Researcher: A proline sits amid the acidic residues of a loop on EthD, a bacterial ethyl tert-butyl ether degradation protein, and our antibody Fv covers that loop and the helices nearby.

The target is MSNEVYKFIGFMARRSDISPEAFREYYETVHARIGEQIASKVGVSRYFRRYVQGLSPASNGDPDAFPYDVITEVWFDNRADFERVAGSVPQDELPDGVASDEERFLDRSKTRFITVVECESDMAALRR

The starting Fv is VH: QVQLVQSGAEVRKPGASVKVSCKASGDNFIFYDISWVRQAPGQGLEWMGSIITVLDTTAYAQKFQGRVTITADESTSTAYMELSSLRSEDTAIYYCARFTLRPPPKISWGKGTLVTVSS VL: DIQMTQSPSTLSASIGDRVTITCRASEGISDYLAWYQQKPGKAPKLLIYKASSLHSGAPSRFSGSGSGTDFTLTISSLQPDDFATYYCQQYGGGRFTFGGGTKLEIK

Modelled complex:
């Protein structure tokens, strides 16, 4: 019913001592289950883990090509719920158990959070 | 500077139950780890259990497993501890505390609730 | 549950003394150890976390050391305000255990 979706986006890199495959397996089977429990309680409407796949000549094997392994998105239909998360998570206010689970597979020093201003083209109108 | 406000003193007979409340100030209760710690007269601190509020995940000390239940209500920013099958040795001050010890630590203690168990 | 053995149970000292209090874990806890000060009728106050990190608001005369199983709290020059009971606490793995306490008394 709301016309506006608020998006909180995290860029995350794997620990240097684990493979991309092990990283994805842990995130999907362990950490995302914790993330889903949090999401259900803080008003998240959609929760994505978008694993990065390189398209440039500098593949994922080049450490400087694109420094992140996953783009995690959580969406909100409610502005107040979004603002609570956006004001808390970047300030490292999640419980210790969540933070310590992240340390099992993330290099937390590289994590970056953003929000976006979204400008969408009307592609349906263009195809008419 | 989160403040934890606990419910008032309780008197119970052996075999009864008691439920102590702990109301947190501020907007971030859903992210708190709330622990319950008791201290009998002249004795040391004893951790009873905790709840990770957002996960609704509890842990209980072995000594209290089966007698203690810890819950949280995000809508009222209140945690609860219920202790059943009370005995005289359960007479103590019961504290709630927020323990976030990841740097920088975020620690707050309630002022305690005296529970007296007497016949 | 992990046991924390704290010693001594009582310590008498004079203003200006250097005092140490020890805490031993029944198994390795890395550096997940905190130290608290408690005065009669009051809730405990955090002094040290992560074995050696001084909490903001704690006096710089307090220091902690150790890792694994053996930990020490040191007060470099005892002040009148330091007469209290001290507790260690392990906090690894989402479960907590306190030591039995050390009552620091004026000699």
């Amino acid at each position: 019913m709301s016309n506006e979706v608020y998006k909180f986006i995290g860029f995350m890199a794997r620990r240097s001592d684990i493979s991309p495959e092990a990283f994805r397996e842990y995130y999907e089977t362990v950490h995302a289950r914790i993330g889903e429990q949090i999401a259900s309680k803080v008003g998240v409407s959609r929760y994505f883990r978008r694993y990065v796949q390189g398209l440039s000549p500098a593949s994922n094997g080049d450490p400087d090509a694109f420094p992140y392994d996953v783009i995690t998105e959580v969406w909100f239909d409610n502005r107040a719920d979004f603002e609570r998360v956006a004001g808390s998570v970047p300030q490292d206010e999640l419980p210790d158990g969540v933070a310590s689970d992240e340390e099992r597979f993330l290099d937390r020093s590289k994590t970056r959070f953003i929000t976006v201003v979204e400008c969408e083209s009307d592609m349906a109108a263009l195809r008419r | 500077q989160v403040q934890l406000v606990q419910s008032g003193a309780e008197v119970r007979k052996p075999g009864a139950s008691v439920k102590v409340s702990c109301k947190a100030s501020g907007d971030n209760f859903i992210f708190y780890d709330i622990s319950w710690v008791r201290q009998a007269p002249g004795q040391g601190l004893e951790w009873m259990g905790s709840i990770i509020t957002v996960l609704d995940t509890t842990a209980y000390a072995q000594k209290f497993q089966g007698r203690v239940t810890i819950t949280a209500d995000e809508s009222t920013s209140t945690a609860y501890m219920e202790l059943s099958s009370l005995r005289s040795e359960d007479t103590a001050i019961y504290y709630c505390a927020r323990f976030t010890l990841r740097p920088p630590p975020k620690i707050s203690w309630g002022k305690g609730t005296l529970v007296t168990v007497s016949s | 549950d992990i046991q924390m053995t704290q010693s001594p149970s009582t310590l008498s000292a004079s203003i200006g003394d250097r005092v140490t209090i020890t805490c031993r874990a029944s198994e390795g806890i890395s550096d997940y150890l905190a130290w608290y000060q408690q005065k009669p009728g009051k809730a405990p106050k955090l002094l040290i976390y992560k074995a050696s990190s001084l909490h903001s608001g704690a006096p710089s005369r307090f220091s902690g050391s150790g890792s694994g199983t053996d930990f020490t709290l040191t007060i470099s020059s005892l002040q009148p305000d330091d007469f209290a009971t001290y507790y260690c606490q392990q906090y690894g793995g989402g479960r907590f255990t306190f030591g039995g306490g050390t009552k620091l008394e004026i000699k």

Modeller: All structures and outcomes here are model predictions, untested by experiment. Numbering is sequential along each chain. HC and LC mark the antibody's heavy and light chains, and unprefixed residues are the target's. That proline is P95, with D92, E93 and D96 around it.

Researcher: What happens with HC P104R and LC G94D, in the two CDR3 loops? Neither original residue makes a steady target contact.

Modeller: Predicted affinity rises, and this mutant becomes the working design. Neither new side chain holds a contact either, but HC R98 gains a salt bridge to E93, while HC R102 loses one to D92. The benefit may be indirect, through loop shape or charge.

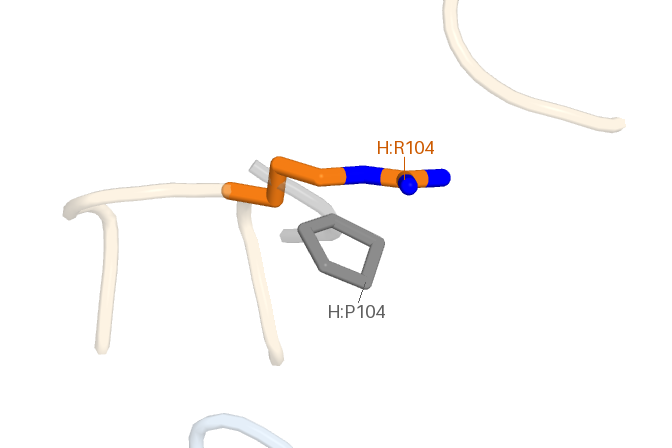
HC P104R, with the old binder laid onto the new pose and no target residue near enough to draw; close-ups show old side chains gray, new ones orange and target residues blue. These views use one predicted model apiece and draw its polar contacts as dashes; the discussion ignores those that don't recur across predictions.

Researcher: How about HC I30L with HC R102W? The CDR-H1 isoleucine grazes K41, V42 and R84. The CDR-H3 arginine lies against D96 and S100 and pairs with E103.

Modeller: Predicted affinity falls sharply, and no reliable binding pose emerges. A bulky, neutral indole probably suits that acidic patch poorly, though the leucine could share the blame.

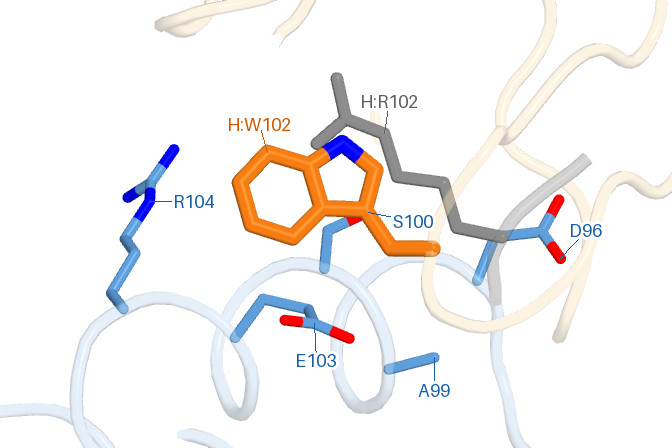
HC R102W with target residues D96, A99, S100, E103 and R104.

Researcher: And HC I52L alone, where the CDR-H2 isoleucine rests on P95?

Modeller: There is a large fall in predicted affinity, with no trustworthy pose. Leucine is just as large and hydrophobic but branches farther from the backbone, so shape seems to matter beside the proline ring.

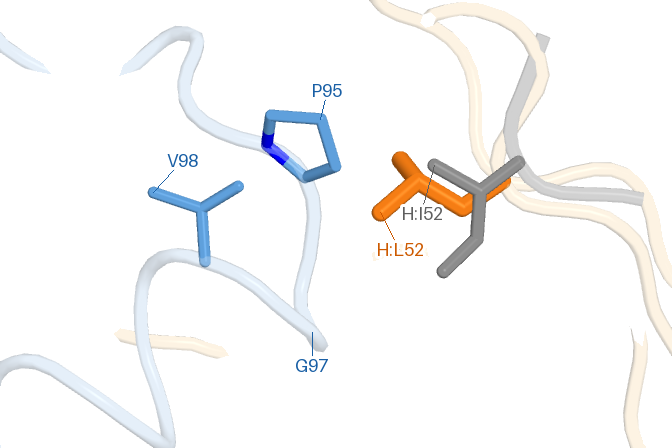
HC I52L with target P95, G97 and V98.

Researcher: Take HC K106R with LC F96K. The lysine bonds to the Q91 backbone, touches D92 and forms a salt bridge with E93; the phenylalanine only brushes D96.

Modeller: Predicted affinity rises, so both substitutions carry forward. HC R106 keeps the E93 bridge, and LC K96 still only brushes D96. HC D33 loses its contacts, including an unfavorable approach to the like-charged D96. Better charge matching is plausible, but neither substitution can be credited alone.

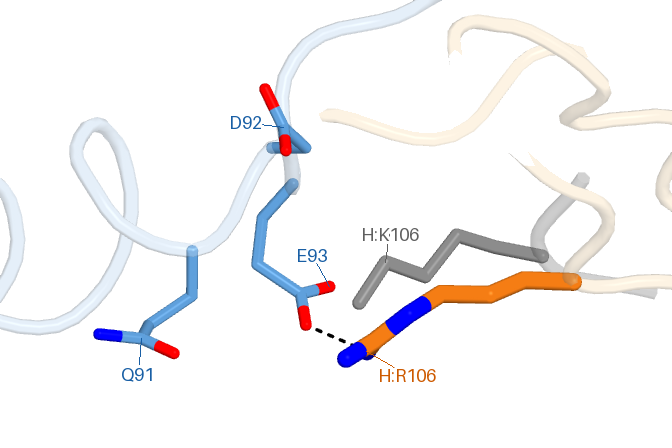
HC K106R with target Q91, D92 and E93.

Researcher: What about HC T53P and HC R106Y? The threonine lightly touches K41, and the arginine has that E93 bridge.

Modeller: Predicted affinity falls steeply, leaving the pose uncertain. Tyrosine cannot form a salt bridge, and proline may distort CDR-H2; either could be responsible.

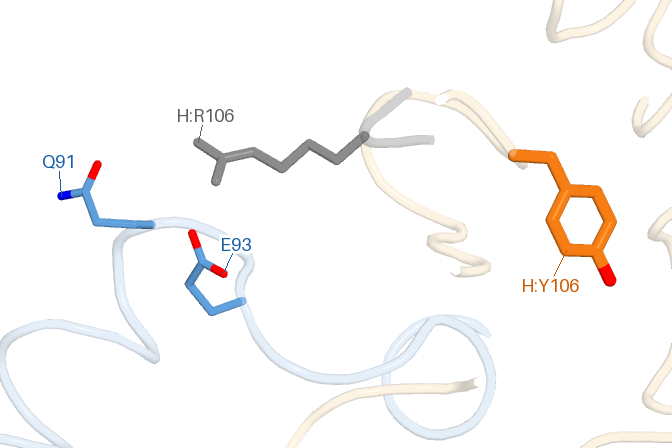
HC R106Y, laid onto the earlier design's pose, with target Q91 and E93.

Researcher: Consider HC T100Q, HC I107V and LC G93S. The threonine skims D92, L94 and D96, and the others have no steady contact.

Modeller: Predicted affinity rises, and all three join the working design. HC Q100 hydrogen-bonds to the backbone of E93 and L94, while the other two remain out of contact. CDR-H2 also shifts toward P95. Glutamine's longer reach is an appealing explanation, though its effect isn't isolated.

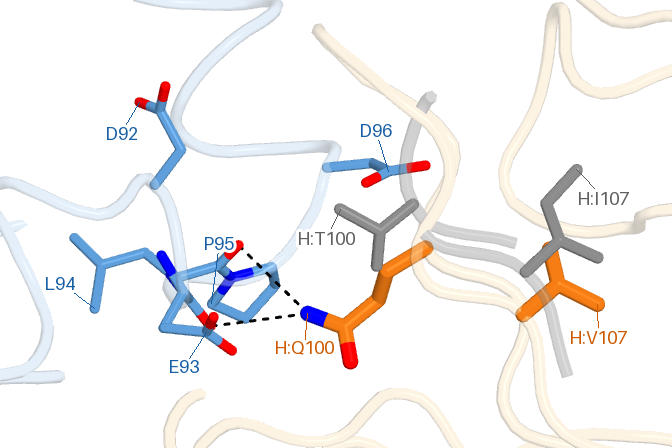
HC T100Q and HC I107V with the target stretch from D92 to D96.

Researcher: What of HC D27S, HC F31L and HC I52R together? The aspartate grazes R84, the phenylalanine nestles against V42, S88 and L94, and the isoleucine meets P95.

Modeller: This mutant's predicted affinity falls a long way. HC S27 still grazes R84 and HC R52 still reaches P95, but HC L31 retains only L94. Leucine probably underfills the ring's space, and arginine, like leucine earlier, may fit poorly at HC 52.

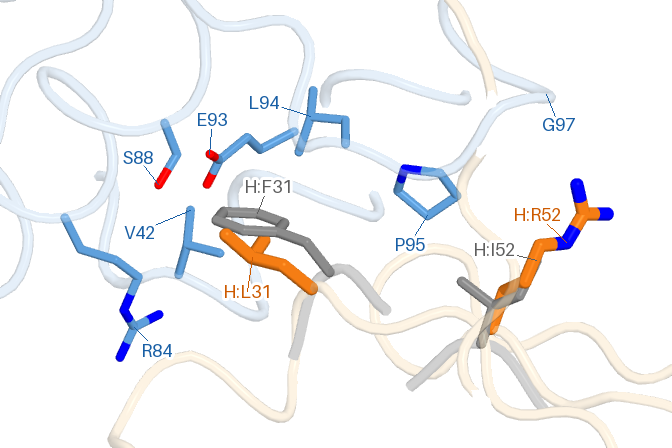
HC F31L and HC I52R with target residues including V42, S88, L94 and P95.

Researcher: And HC L55M with HC R106S? The leucine touches I38 and P95, with a backbone bond to Q37. The arginine now bonds to the D92 backbone and pairs with D96.

Modeller: Again predicted affinity falls heavily. Methionine keeps Q37 and P95 but loses I38, and serine holds no steady contact. The HC R98 bridge to E93 also goes. Lost hydrophobic contact and lost charge pairing could both contribute.

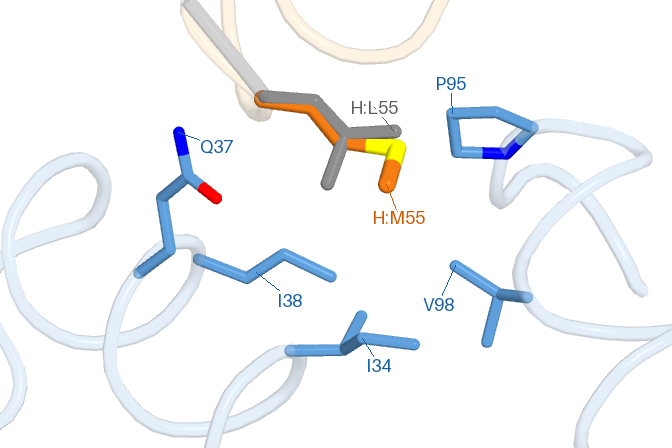
HC L55M with target I34, Q37, I38, P95 and V98.

Researcher: What does HC R102S do by itself? The arginine lies along D96, bonds to it through the backbone, and hydrogen-bonds to S100.

Modeller: Predicted affinity falls. The backbone bond survives, but the side-chain contacts go, as does a salt bridge that LC K96 has by now formed with D96. Together with the tryptophan mutant, this suggests the position prefers a long, positive side chain.

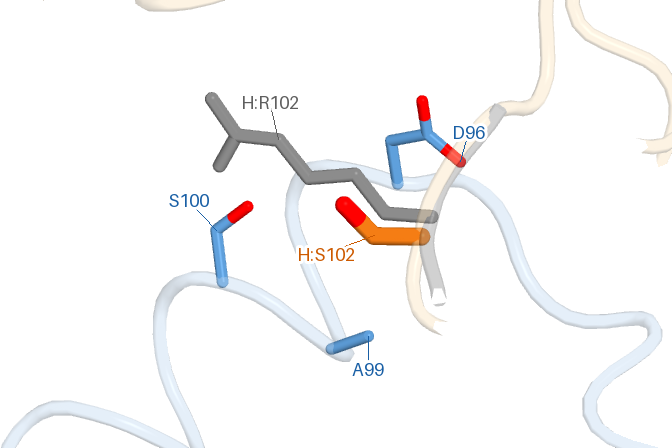
HC R102S with target D96, A99 and S100.

Researcher: How do HC D27N and LC Y32W fare? The aspartate is just within reach of R84, and the CDR-L1 tyrosine hydrogen-bonds to E103.

Modeller: Predicted affinity is about level, so neither is kept. Asparagine stays near R84, and tryptophan merely brushes E103. The tyrosine's hydrogen bond looks dispensable, unless opposing effects cancel.

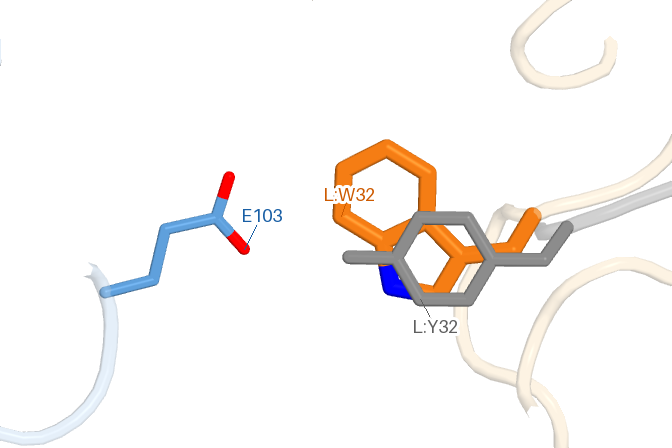
LC Y32W with target E103.

Researcher: And HC L101F, where the leucine's backbone hydrogen-bonds to D96?

Modeller: Predicted affinity hardly moves, and the leucine stays. Phenylalanine makes the same bond, which needs no particular side chain and probably explains the tolerance.

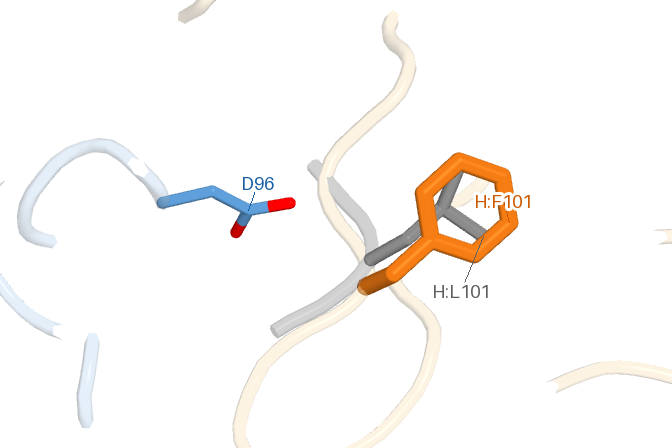
HC L101F with target D96.

Researcher: What about HC L55F? That leucine has its contacts with I38 and P95 and its backbone bond to Q37.

Modeller: Predicted affinity rises, and the phenylalanine enters the working design. The backbone bond goes, but the ring spreads over I34, Q37, I38 and P95. It likely buries more of the hydrophobic surface between helix and loop than leucine does.

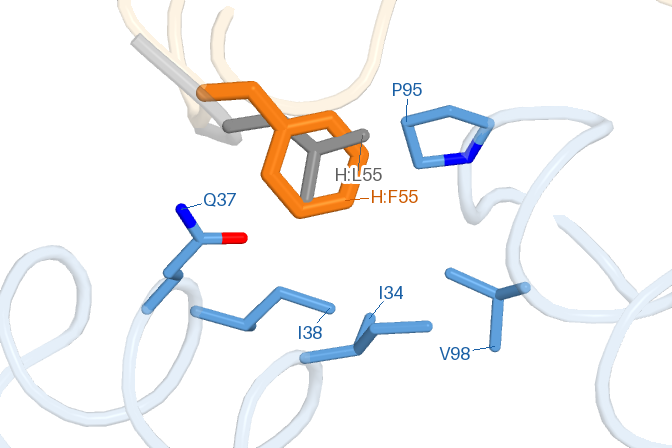
HC L55F with target I34, Q37, I38, P95 and V98.

Researcher: And HC R98Y, at the base of CDR-H3, where the arginine pairs with E93?

Modeller: Predicted affinity falls sharply. Tyrosine scarcely reaches E93, HC Q100 loses its bond to that residue's backbone, and HC R106 lets go of D96 and the D92 backbone. The salt bridge appears to position a wider polar network.

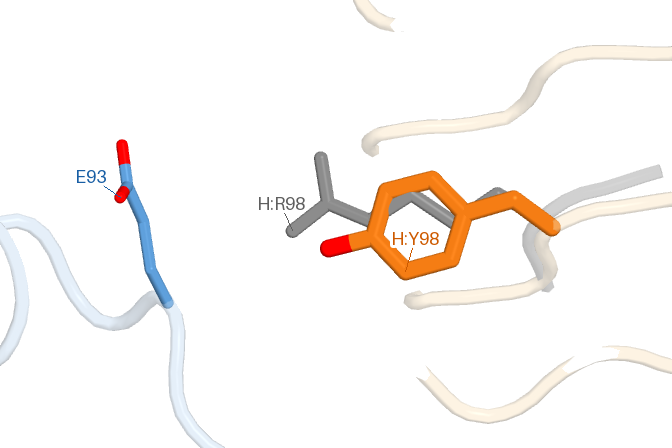
HC R98Y with target E93.

Researcher: Take HC V54P and HC D56Y in CDR-H2. The valine sits against I38, K41 and P95, and the aspartate forms a salt bridge with K41.

Modeller: The fall in predicted affinity is large, and no dependable pose remains. Proline may bend the loop unfavorably, and tyrosine removes the charge facing K41. Their effects can't be separated.

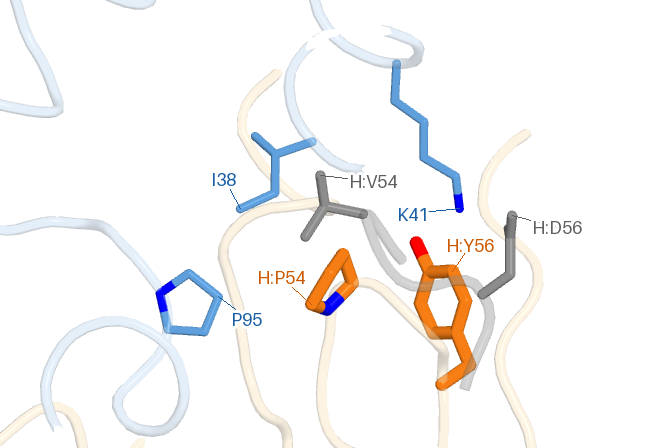
HC V54P and HC D56Y with target I38, K41 and P95.

Researcher: How about HC V54I, HC F55V and HC R104K? The valine touches I38, K41 and P95, the phenylalanine spans I34, Q37, I38 and P95, and the arginine now pairs with D92.

Modeller: Predicted affinity falls far. HC I54 trades K41 for V42, HC V55 keeps only I38, and HC K104 makes no steady contact despite its charge. Reduced hydrophobic cover is a likely cause, though salt bridges to D92, E93 and D96 vanish too.

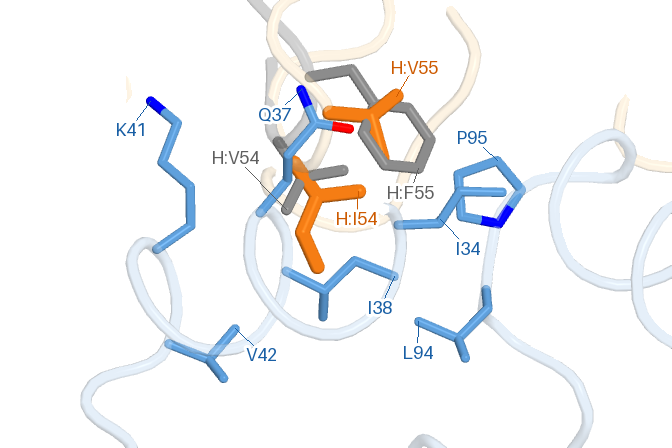
HC V54I and HC F55V with target residues including I34, I38, K41, V42 and P95.

Researcher: What if HC R104P restores the original proline in place of the arginine that pairs with D92?

Modeller: Predicted affinity falls. Proline touches D92 but offers no charge, and HC R98 loses its E93 bridge. That bridge first appears with the mutant introducing HC R104, so this arginine probably supports the loop's arrangement as well as pairing directly.

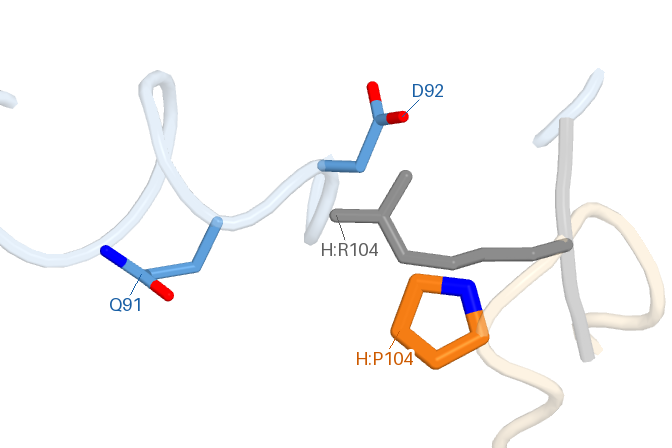
HC R104P with target Q91 and D92.

Researcher: And HC I30F with HC F31N? The isoleucine leans on K41 and V42, and the phenylalanine on V42, S88 and L94.

Modeller: Predicted affinity falls steeply, without a credible pose. Asparagine is small and polar for that largely hydrophobic spot, and a ring one position earlier apparently cannot compensate, or may itself clash.

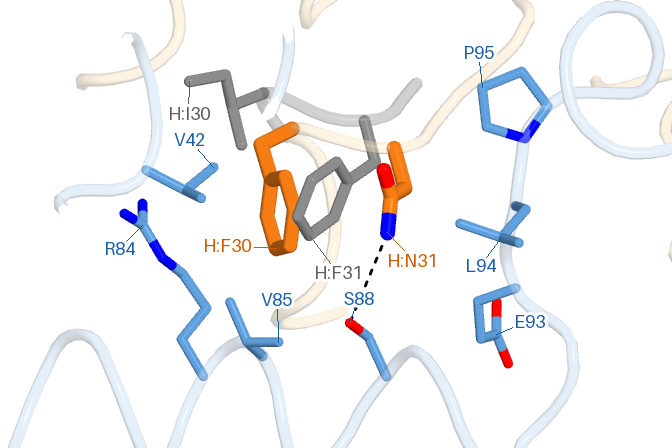
HC I30F and HC F31N with target residues including V42, R84, S88 and L94.

Researcher: Which design comes out best overall?

Modeller: The working design carrying HC L55F, T100Q, P104R, K106R and I107V, with LC G93S, G94D and F96K. Its predicted affinity is far above the start's, and its interface is confidently modelled.

Its sequence is VH: QVQLVQSGAEVRKPGASVKVSCKASGDNFIFYDISWVRQAPGQGLEWMGSIITVFDTTAYAQKFQGRVTITADESTSTAYMELSSLRSEDTAIYYCARFQLRPRPRVSWGKGTLVTVSS VL: DIQMTQSPSTLSASIGDRVTITCRASEGISDYLAWYQQKPGKAPKLLIYKASSLHSGAPSRFSGSGSGTDFTLTISSLQPDDFATYYCQQYGSDRKTFGGGTKLEIK

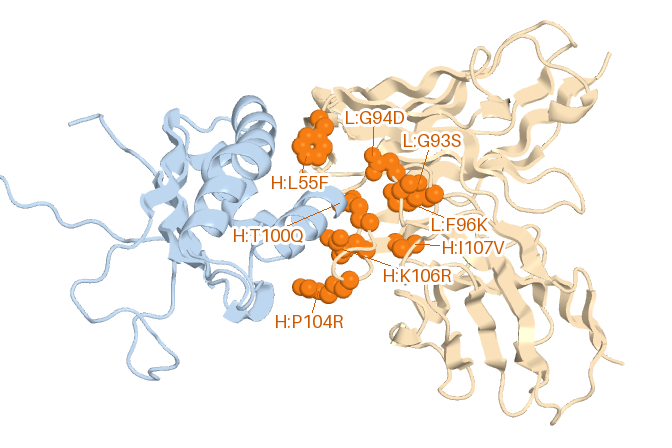
The whole final complex, with the target pale blue, the binder pale orange and side chains that differ from the start as orange spheres.

Researcher: So what does this target want from a binder?

Modeller: The predictions favor well-fitted hydrophobic side chains around P95 and the neighboring helices: isoleucine at HC 52, phenylalanine at HC 55, and, on evidence from combined substitutions, phenylalanine at HC 31 and valine at HC 54. HC D56 supplies a counter-charge for K41.

For the acidic loop they favor arginines in CDR-H3: HC R98 for E93, HC R102 along D96 and S100, HC R104 for D92 and, less certainly, HC R106 for D92 and D96. Glutamine at HC 100 reaches the loop's backbone, while HC 101 accepts leucine or phenylalanine.

They argue against neutralizing those arginines, shrinking the phenylalanines or changing the shape at HC 52, and more tentatively against prolines at HC 53 and HC 54.